Biochemist: A glutamate on one helix of our target, a STAS/SEC14 domain-containing protein, meets a serine, an arginine and a tyrosine from the starting nanobody.

The target sequence is: MTIHKLSFGEITILKPNLAEVIIGSHIEMDLQMVSEYHEFLLTHLDHPFNLLINKIHQYSYTFEAQQHLGTLPQINSMAVVAYNSVTENSTNSLIAIPRAMPWNIQLFKERKTALDWLESIAL

The nanobody starts as: QVQLVESGGGLVQAGDSLRLSCAASGLTSSRYAMGWFRQAPGREREFVASIFVSNGYTYGTDSVKGRFAISRDNAKNTMYLQMNSLKPEDTAVYYCAARTIDSPPLDYQYWGQGTQVTVSS

Structure prediction before any mutation:
């Protein structure tokens, strides 16, 4: 289990095909940071891979970043842990953006249940 | 018209150090990532390390962690790869590459001609 510090937060490699993503407090993710994020994922994980998006902190996305976020076909499934209704609502808004490839994404209130769901998915 | 020219390759002994340089021209903004890739005979080209021009953040594979360091001199538009504790398995052609930040990741658009690094035992 290796923790990597990036410009926007931390990514922890939990397994060769599973990473946990924590975006920093008050970060506004822009296209630059999305580009860093995607390159990190493709170069540090086996493909395809799952993501645990652990929303411990409040953060936002620029419009351009929202359009590019999570567009990698190598992403299999995403579990998002949202600890309050504000985070849940903002995540639902992000999910609602029309995309060429729909996400296999689910919201959870607890990290353990999110992780259990991801581990139940065959890769 | 981004152009990239590598230099600094050569034949060295295991345990030696070597520094590669990549002179870049035609970068019209800071909205680029630059990187080093390598390709050993009979193997696919692999990512080694990258640096993001706007903020200087660097990313490298675990296989070279602690031995290789990427850096960039903004004033000279030159990227470097410092390679320490070289091993025979590091023998490869090393390529400098660049991409715009809005391109698909790992889809580098601009490539140098490559420089050979050979590490003898």

Structural biologist: That is target Glu39, with binder Ser50, Arg99 and Tyr108 around it. Numbering runs sequentially along each chain, with no antibody scheme. Every structure and outcome here is a computed prediction, untested by experiment.

Biochemist: Call the best design so far the baseline. Is the nanobody with Phe52Asp a stronger binder or a weaker one?

Structural biologist: A far weaker one, by prediction. Phe52 in CDR2 lies against target Gln32, Ser35 and Glu36, and with aspartate no reliable complex emerges. The substitution probably costs a broad packing surface while bringing negative charge to an acidic helix.

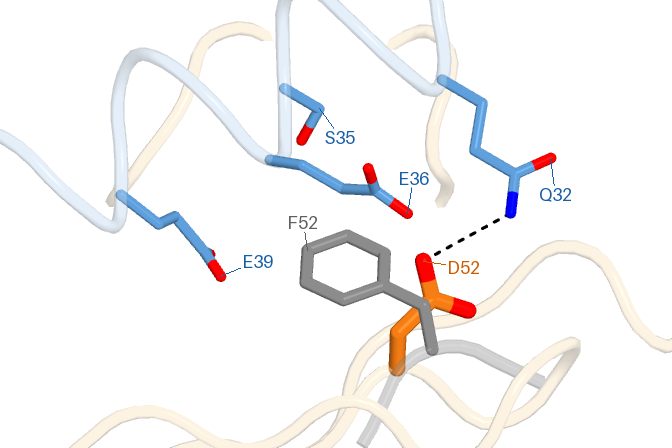
Phe52Asp, with the old side chain in gray, the new one in orange, and target Gln32, Ser35, Glu36 and Glu39 in blue. Each close-up shows one of several predicted models, with close polar atoms joined by dashes; the discussion ignores those that don't recur across predictions.

Biochemist: What happens to binding with Leu106Gly?

Structural biologist: Predicted binding decreases. Leu106 in CDR3 covers target Glu39, Leu42 and Thr43, whereas glycine only grazes Leu42. Binder Pro105 also loses contact with target Glu39 and Leu42, and binder Tyr57 with target Leu6. A side chain here may both fill space and steady the loop, so leucine stays.

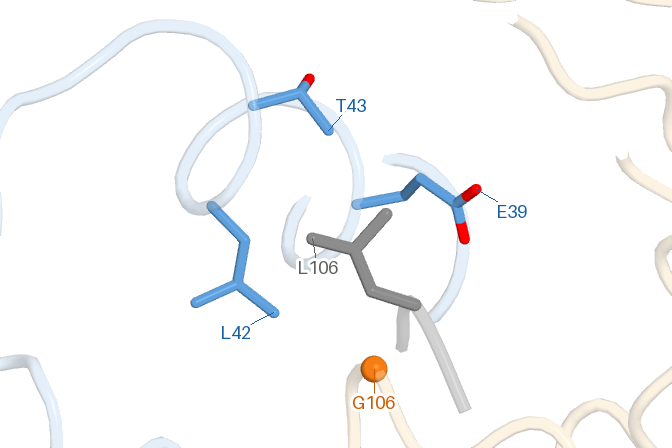
Leu106Gly beside target Glu39, Leu42 and Thr43.

Biochemist: With Ile101Val, is binding tightened or loosened?

Structural biologist: Loosened, by the look of the model. This CDR3 position keeps its packing against target Gln32 and its backbone hydrogen bond to Ser35, but valine, a carbon shorter, no longer reaches Leu31. Binder Asn55 also loses its hydrogen bond to target Glu36. The starting design remains the baseline.

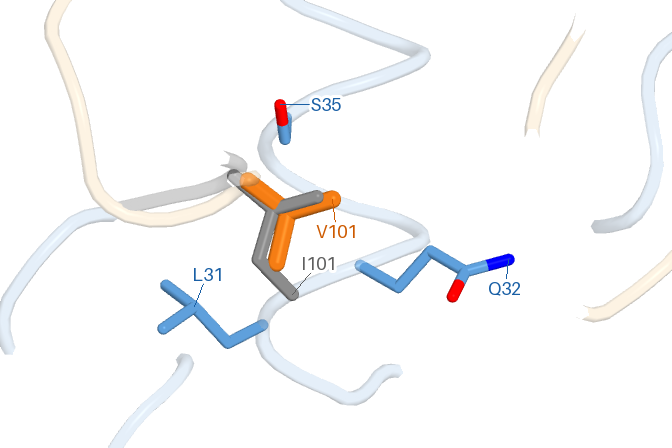
Ile101Val with target Leu31, Gln32 and Ser35.

Biochemist: Where does the design with Ser54Arg and Asp102Ser land relative to the baseline?

Structural biologist: Above it in predicted binding, so both substitutions carry forward. Ser54 in CDR2 hydrogen-bonds to target Gln32; arginine lies along that residue and reaches target Asp30 for a salt bridge. Binder Asn55 gains a hydrogen bond to Gln32 too. Position 102 in CDR3 only brushes target Leu31 and His68 either way. Both changes make the binder more positive, which may suit this acidic surface, but this design cannot separate their effects.

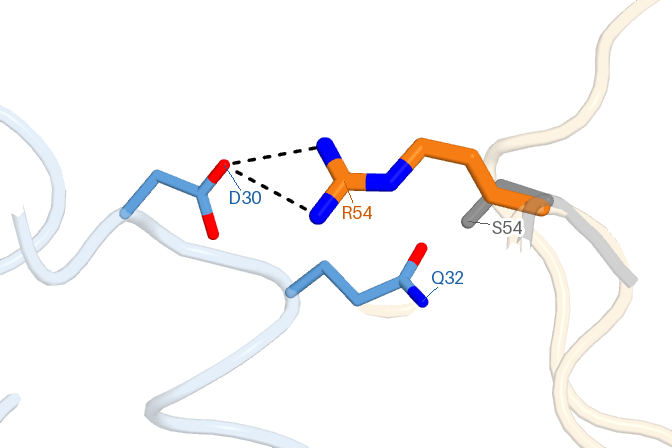
Ser54Arg with target Asp30 and Gln32.

Biochemist: After Arg99His, does binding go down?

Structural biologist: Yes, it is predicted to fall steeply. Arg99 in CDR3 hydrogen-bonds to target Ser35 and forms a salt bridge with Glu39. With histidine, the binder's placement becomes uncertain. Being shorter and mostly uncharged, histidine probably cannot replace those interactions.

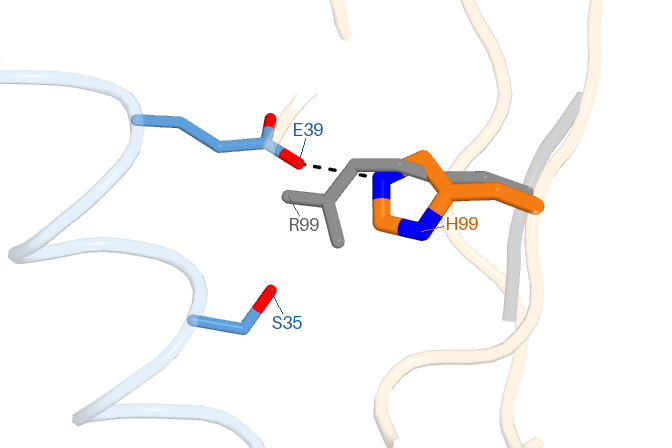
Arg99His with target Ser35 and Glu39.

Biochemist: Which better describes Pro105Ser, stronger than the baseline or weaker?

Structural biologist: Much weaker, as computed. Pro105 in CDR3 nestles among target His38, Glu39, Leu42 and Leu72, and the serine design finds no convincing bound arrangement. Proline offers a nonpolar ring and a constrained backbone, and losing either could matter.

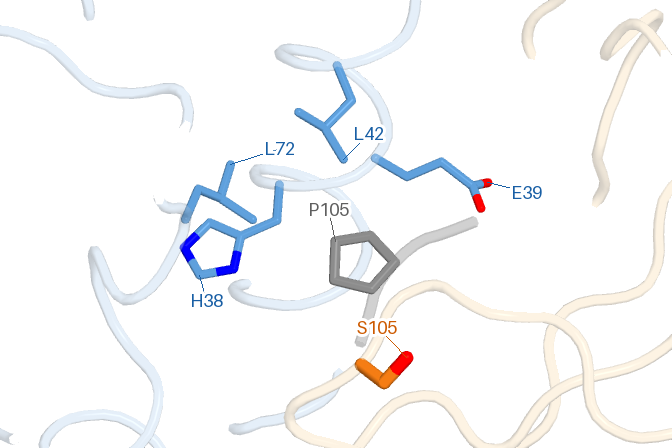
Pro105Ser laid onto the earlier design's pose, with target His38, Glu39, Leu42 and Leu72.

Biochemist: What does Ile101Val do now that the baseline carries Arg54 and Ser102?

Structural biologist: Modelled binding decreases, this time sharply. Valine again keeps the contacts with target Gln32 and Ser35 and gives up Leu31, suggesting that hydrophobic reach matters. The contacts don't explain why the penalty is larger here.

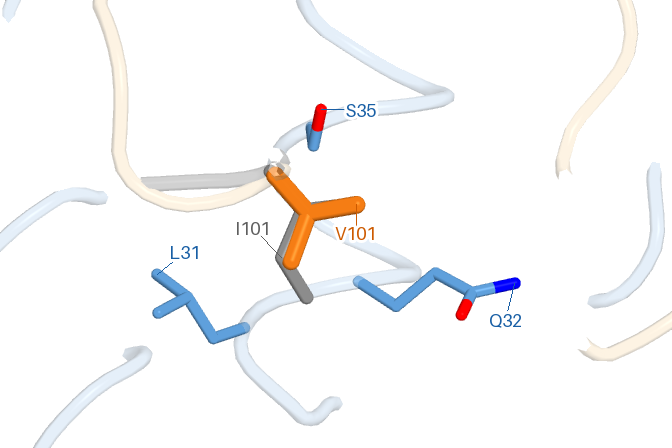
Ile101Val beside target Leu31, Gln32 and Ser35.

Biochemist: Does Tyr57Ala tighten binding or loosen it?

Structural biologist: It tightens it, according to the prediction, and Ala57 joins the baseline. In the preceding baseline this CDR2 tyrosine rests on target Leu6, while alanine only skims target Glu36. No new interaction accounts for the gain. Perhaps the bulky ring costs more to accommodate than its contact repays.

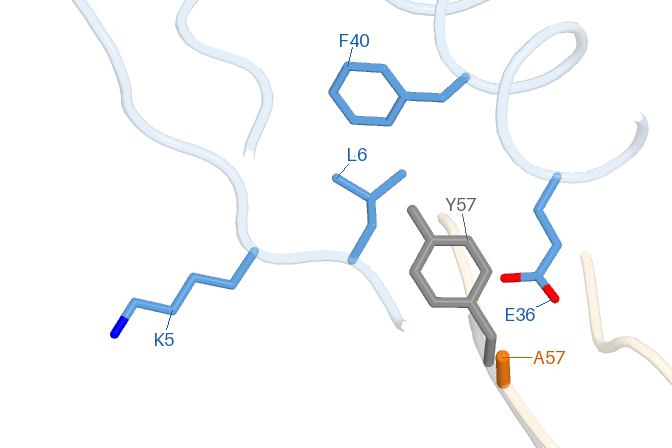
Tyr57Ala with target Lys5, Leu6, Glu36 and Phe40.

Biochemist: Where does Arg54Ser land against that baseline?

Structural biologist: Below it in predicted affinity, so arginine stays. Serine preserves a hydrogen bond to target Gln32 but loses the packing there and the salt bridge to Asp30. Because binder Ser102 is unchanged, this shows that Arg54 contributes in its own right, plausibly through length and charge.

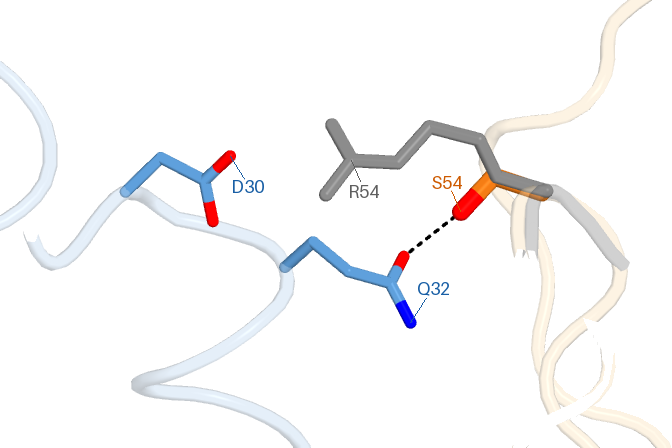
Arg54Ser with target Asp30 and Gln32.

Biochemist: Does binding drop after Phe52Tyr?

Structural biologist: No, it stays about level in the model. Tyrosine keeps the ring's contacts, adds packing against target Glu39, and hydrogen-bonds to Ser35 and Glu39. Binder Tyr59 also gains contact with Glu39. However, binder Ile101 loses its backbone bond to target Ser35, while binder Pro105 and Leu106 lose packing against target Leu72 and Glu39, respectively. The gains and losses seem to cancel, and Phe52 is retained.

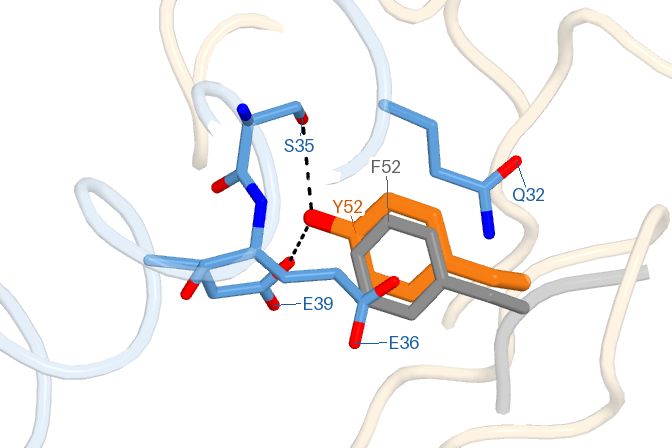
Phe52Tyr with target Gln32, Ser35, Glu36 and Glu39.

Biochemist: Does combining Ser50Asp with Phe52Tyr give a stronger binder or a weaker one?

Structural biologist: A far weaker one is expected. Ser50 in CDR2 hydrogen-bonds to target Glu39, and the paired substitutions leave no dependable model of the complex. Since Phe52Tyr alone is roughly neutral, suspicion falls on Asp50, whose carboxylate would likely repel that glutamate.

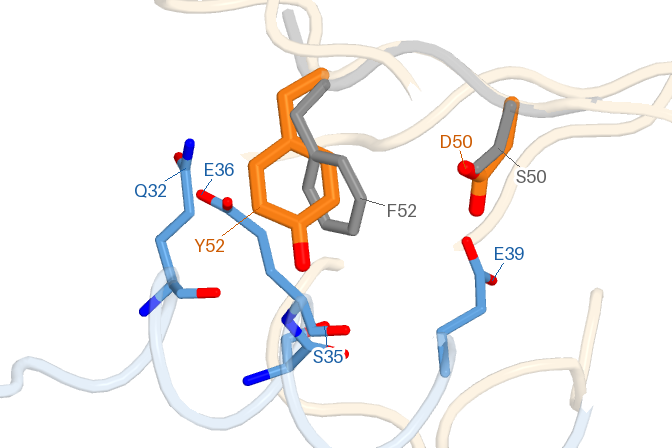
Ser50Asp and Phe52Tyr laid onto the earlier design's pose, with target Gln32, Ser35, Glu36 and Glu39.

Biochemist: What happens if Ile101Leu is introduced?

Structural biologist: Computed binding decreases. Leucine touches target Leu31, Gln32 and Ser35, but the backbone hydrogen bond to Ser35 disappears. Valine keeps that bond and misses Leu31, so isoleucine's particular shape appears to allow both. It stays.

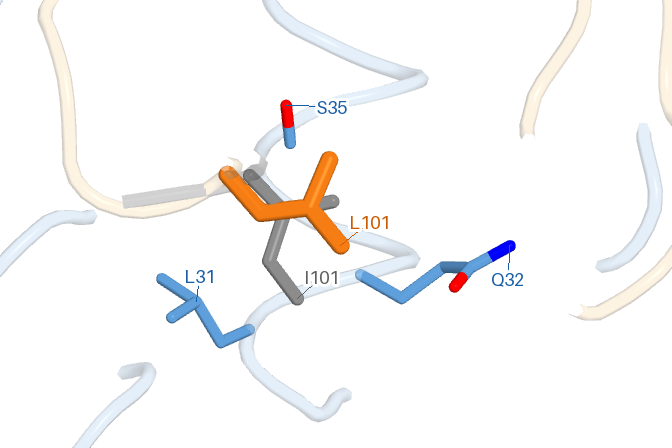
Ile101Leu with target Leu31, Gln32 and Ser35.

Biochemist: With Arg99Thr and Tyr108Lys together, is binding tightened or loosened?

Structural biologist: Greatly loosened, going by the prediction. In the baseline both CDR3 residues engage target Glu39, and Arg99 also bonds to Ser35. The new design has no well-defined docking, so a lysine at 108 apparently cannot make up for what is removed. How the loss divides between the substitutions is unknown.

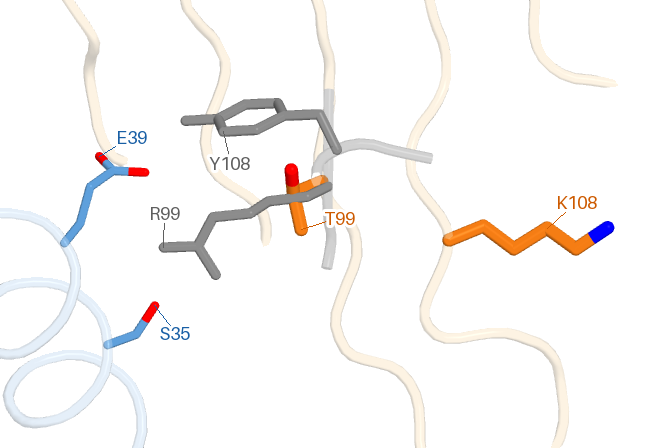
Arg99Thr and Tyr108Lys laid onto the earlier design's pose, with target Ser35 and Glu39.

Biochemist: Where does Tyr59Ile land relative to the baseline?

Structural biologist: Above it, as modelled, and it becomes the new baseline. Tyr59 in CDR2 contacts target Leu6, Glu36 and Phe40, with a hydrogen bond to Glu36. Isoleucine gives up Leu6 and that bond, settling against Glu36, Glu39, Phe40 and Thr43. Binder Tyr108 also gains packing against target Glu39. A compact, branched side chain seems to fit this helix face better.

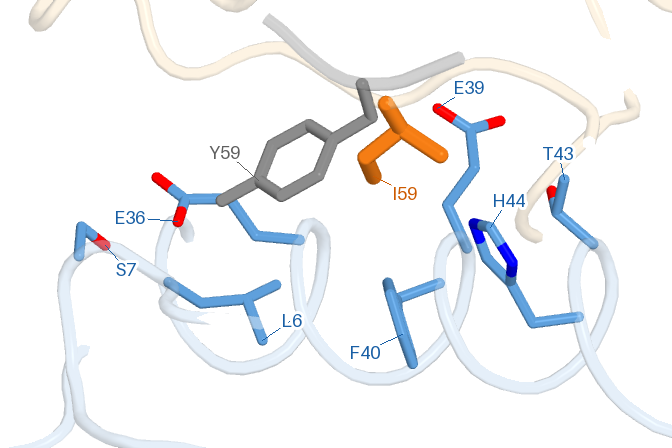
Tyr59Ile with target Leu6, Ser7, Glu36, Glu39, Phe40, Thr43 and His44.

Biochemist: After Leu106Lys, does binding go down?

Structural biologist: No, predicted binding holds about level, and the baseline keeps leucine. Lysine still lies against target Glu39 and Leu42, trading a backbone hydrogen bond to Glu39 for a bond to Thr43. Binder Phe47 gains packing against Glu39 as binder Tyr108 loses it. Lysine's long carbon chain presumably supplies the surface that glycine lacks.

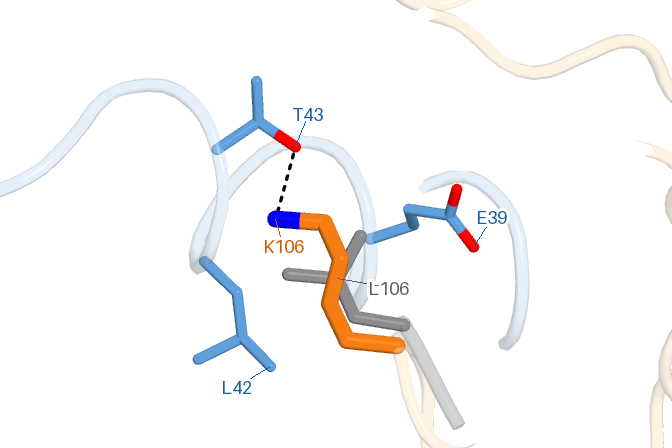
Leu106Lys with target Glu39, Leu42 and Thr43.

Biochemist: Is the design with Asn55Thr and Ile59Tyr stronger than the baseline or weaker?

Structural biologist: Far weaker in the prediction. Asn55 in CDR2 hydrogen-bonds to target Gln32 and Glu36; threonine keeps the Glu36 bond but merely rests against Gln32. Tyr59 resumes its earlier contacts at the expense of target Glu39 and Thr43, and binder Gly60 loses its backbone bond to target His44. Undoing Tyr59Ile probably explains some of the drop, but the effect of Asn55Thr is not isolated.

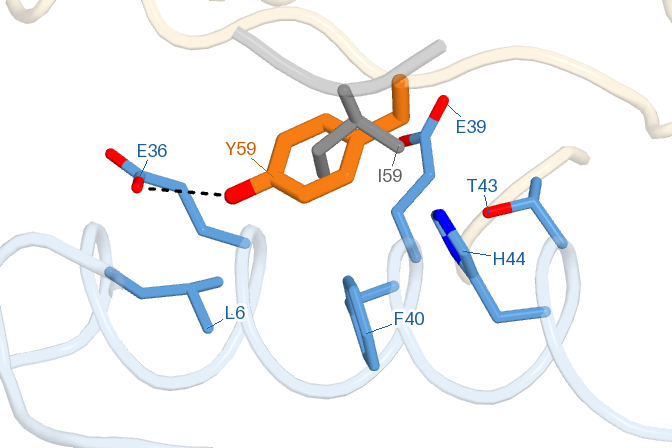
Ile59Tyr with target Leu6, Glu36, Glu39, Phe40, Thr43 and His44.

Biochemist: Which design is best overall?

Structural biologist: The one carrying Ser54Arg, Tyr57Ala, Tyr59Ile and Asp102Ser. It is predicted to bind far better than the starting nanobody, and its interface is modelled with confidence.

Its sequence is: QVQLVESGGGLVQAGDSLRLSCAASGLTSSRYAMGWFRQAPGREREFVASIFVRNGATIGTDSVKGRFAISRDNAKNTMYLQMNSLKPEDTAVYYCAARTISSPPLDYQYWGQGTQVTVSS

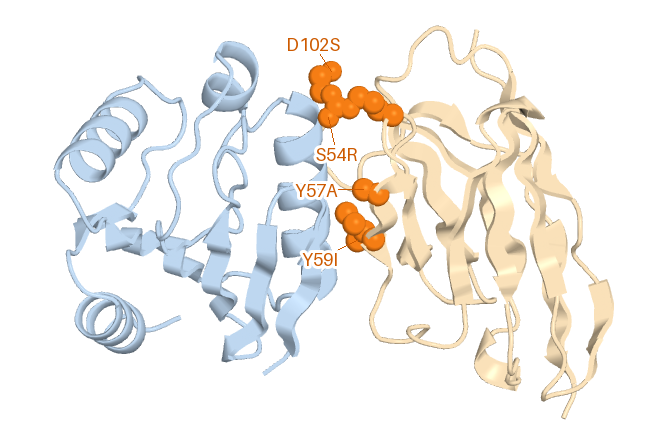
The whole final complex, with the target in pale blue, the binder in pale orange, and side chains that differ from the start as orange spheres.

Biochemist: So what does this target want from a binder?

Structural biologist: The predictions favor polar partners for its acidic surface, surrounded by closely fitted packing. Binder Arg99, Ser50 and Tyr108 converge on target Glu39, binder Arg54 pairs with target Asp30, and binder Asn55 spans target Gln32 and Glu36. For packing, they favor an aromatic ring at binder position 52, isoleucines at 59 and 101, proline at 105, and a substantial aliphatic stretch at 106, whether leucine or lysine. At 57, small alanine is preferred to tyrosine.

They disfavor aspartate at 52 and probably at 50, replacing Arg99 or Pro105, stripping the side chain from 106, and even conservative changes at 101. Extra hydrogen bonds alone promise no predicted gain, since a substitution can add them while disturbing contacts elsewhere.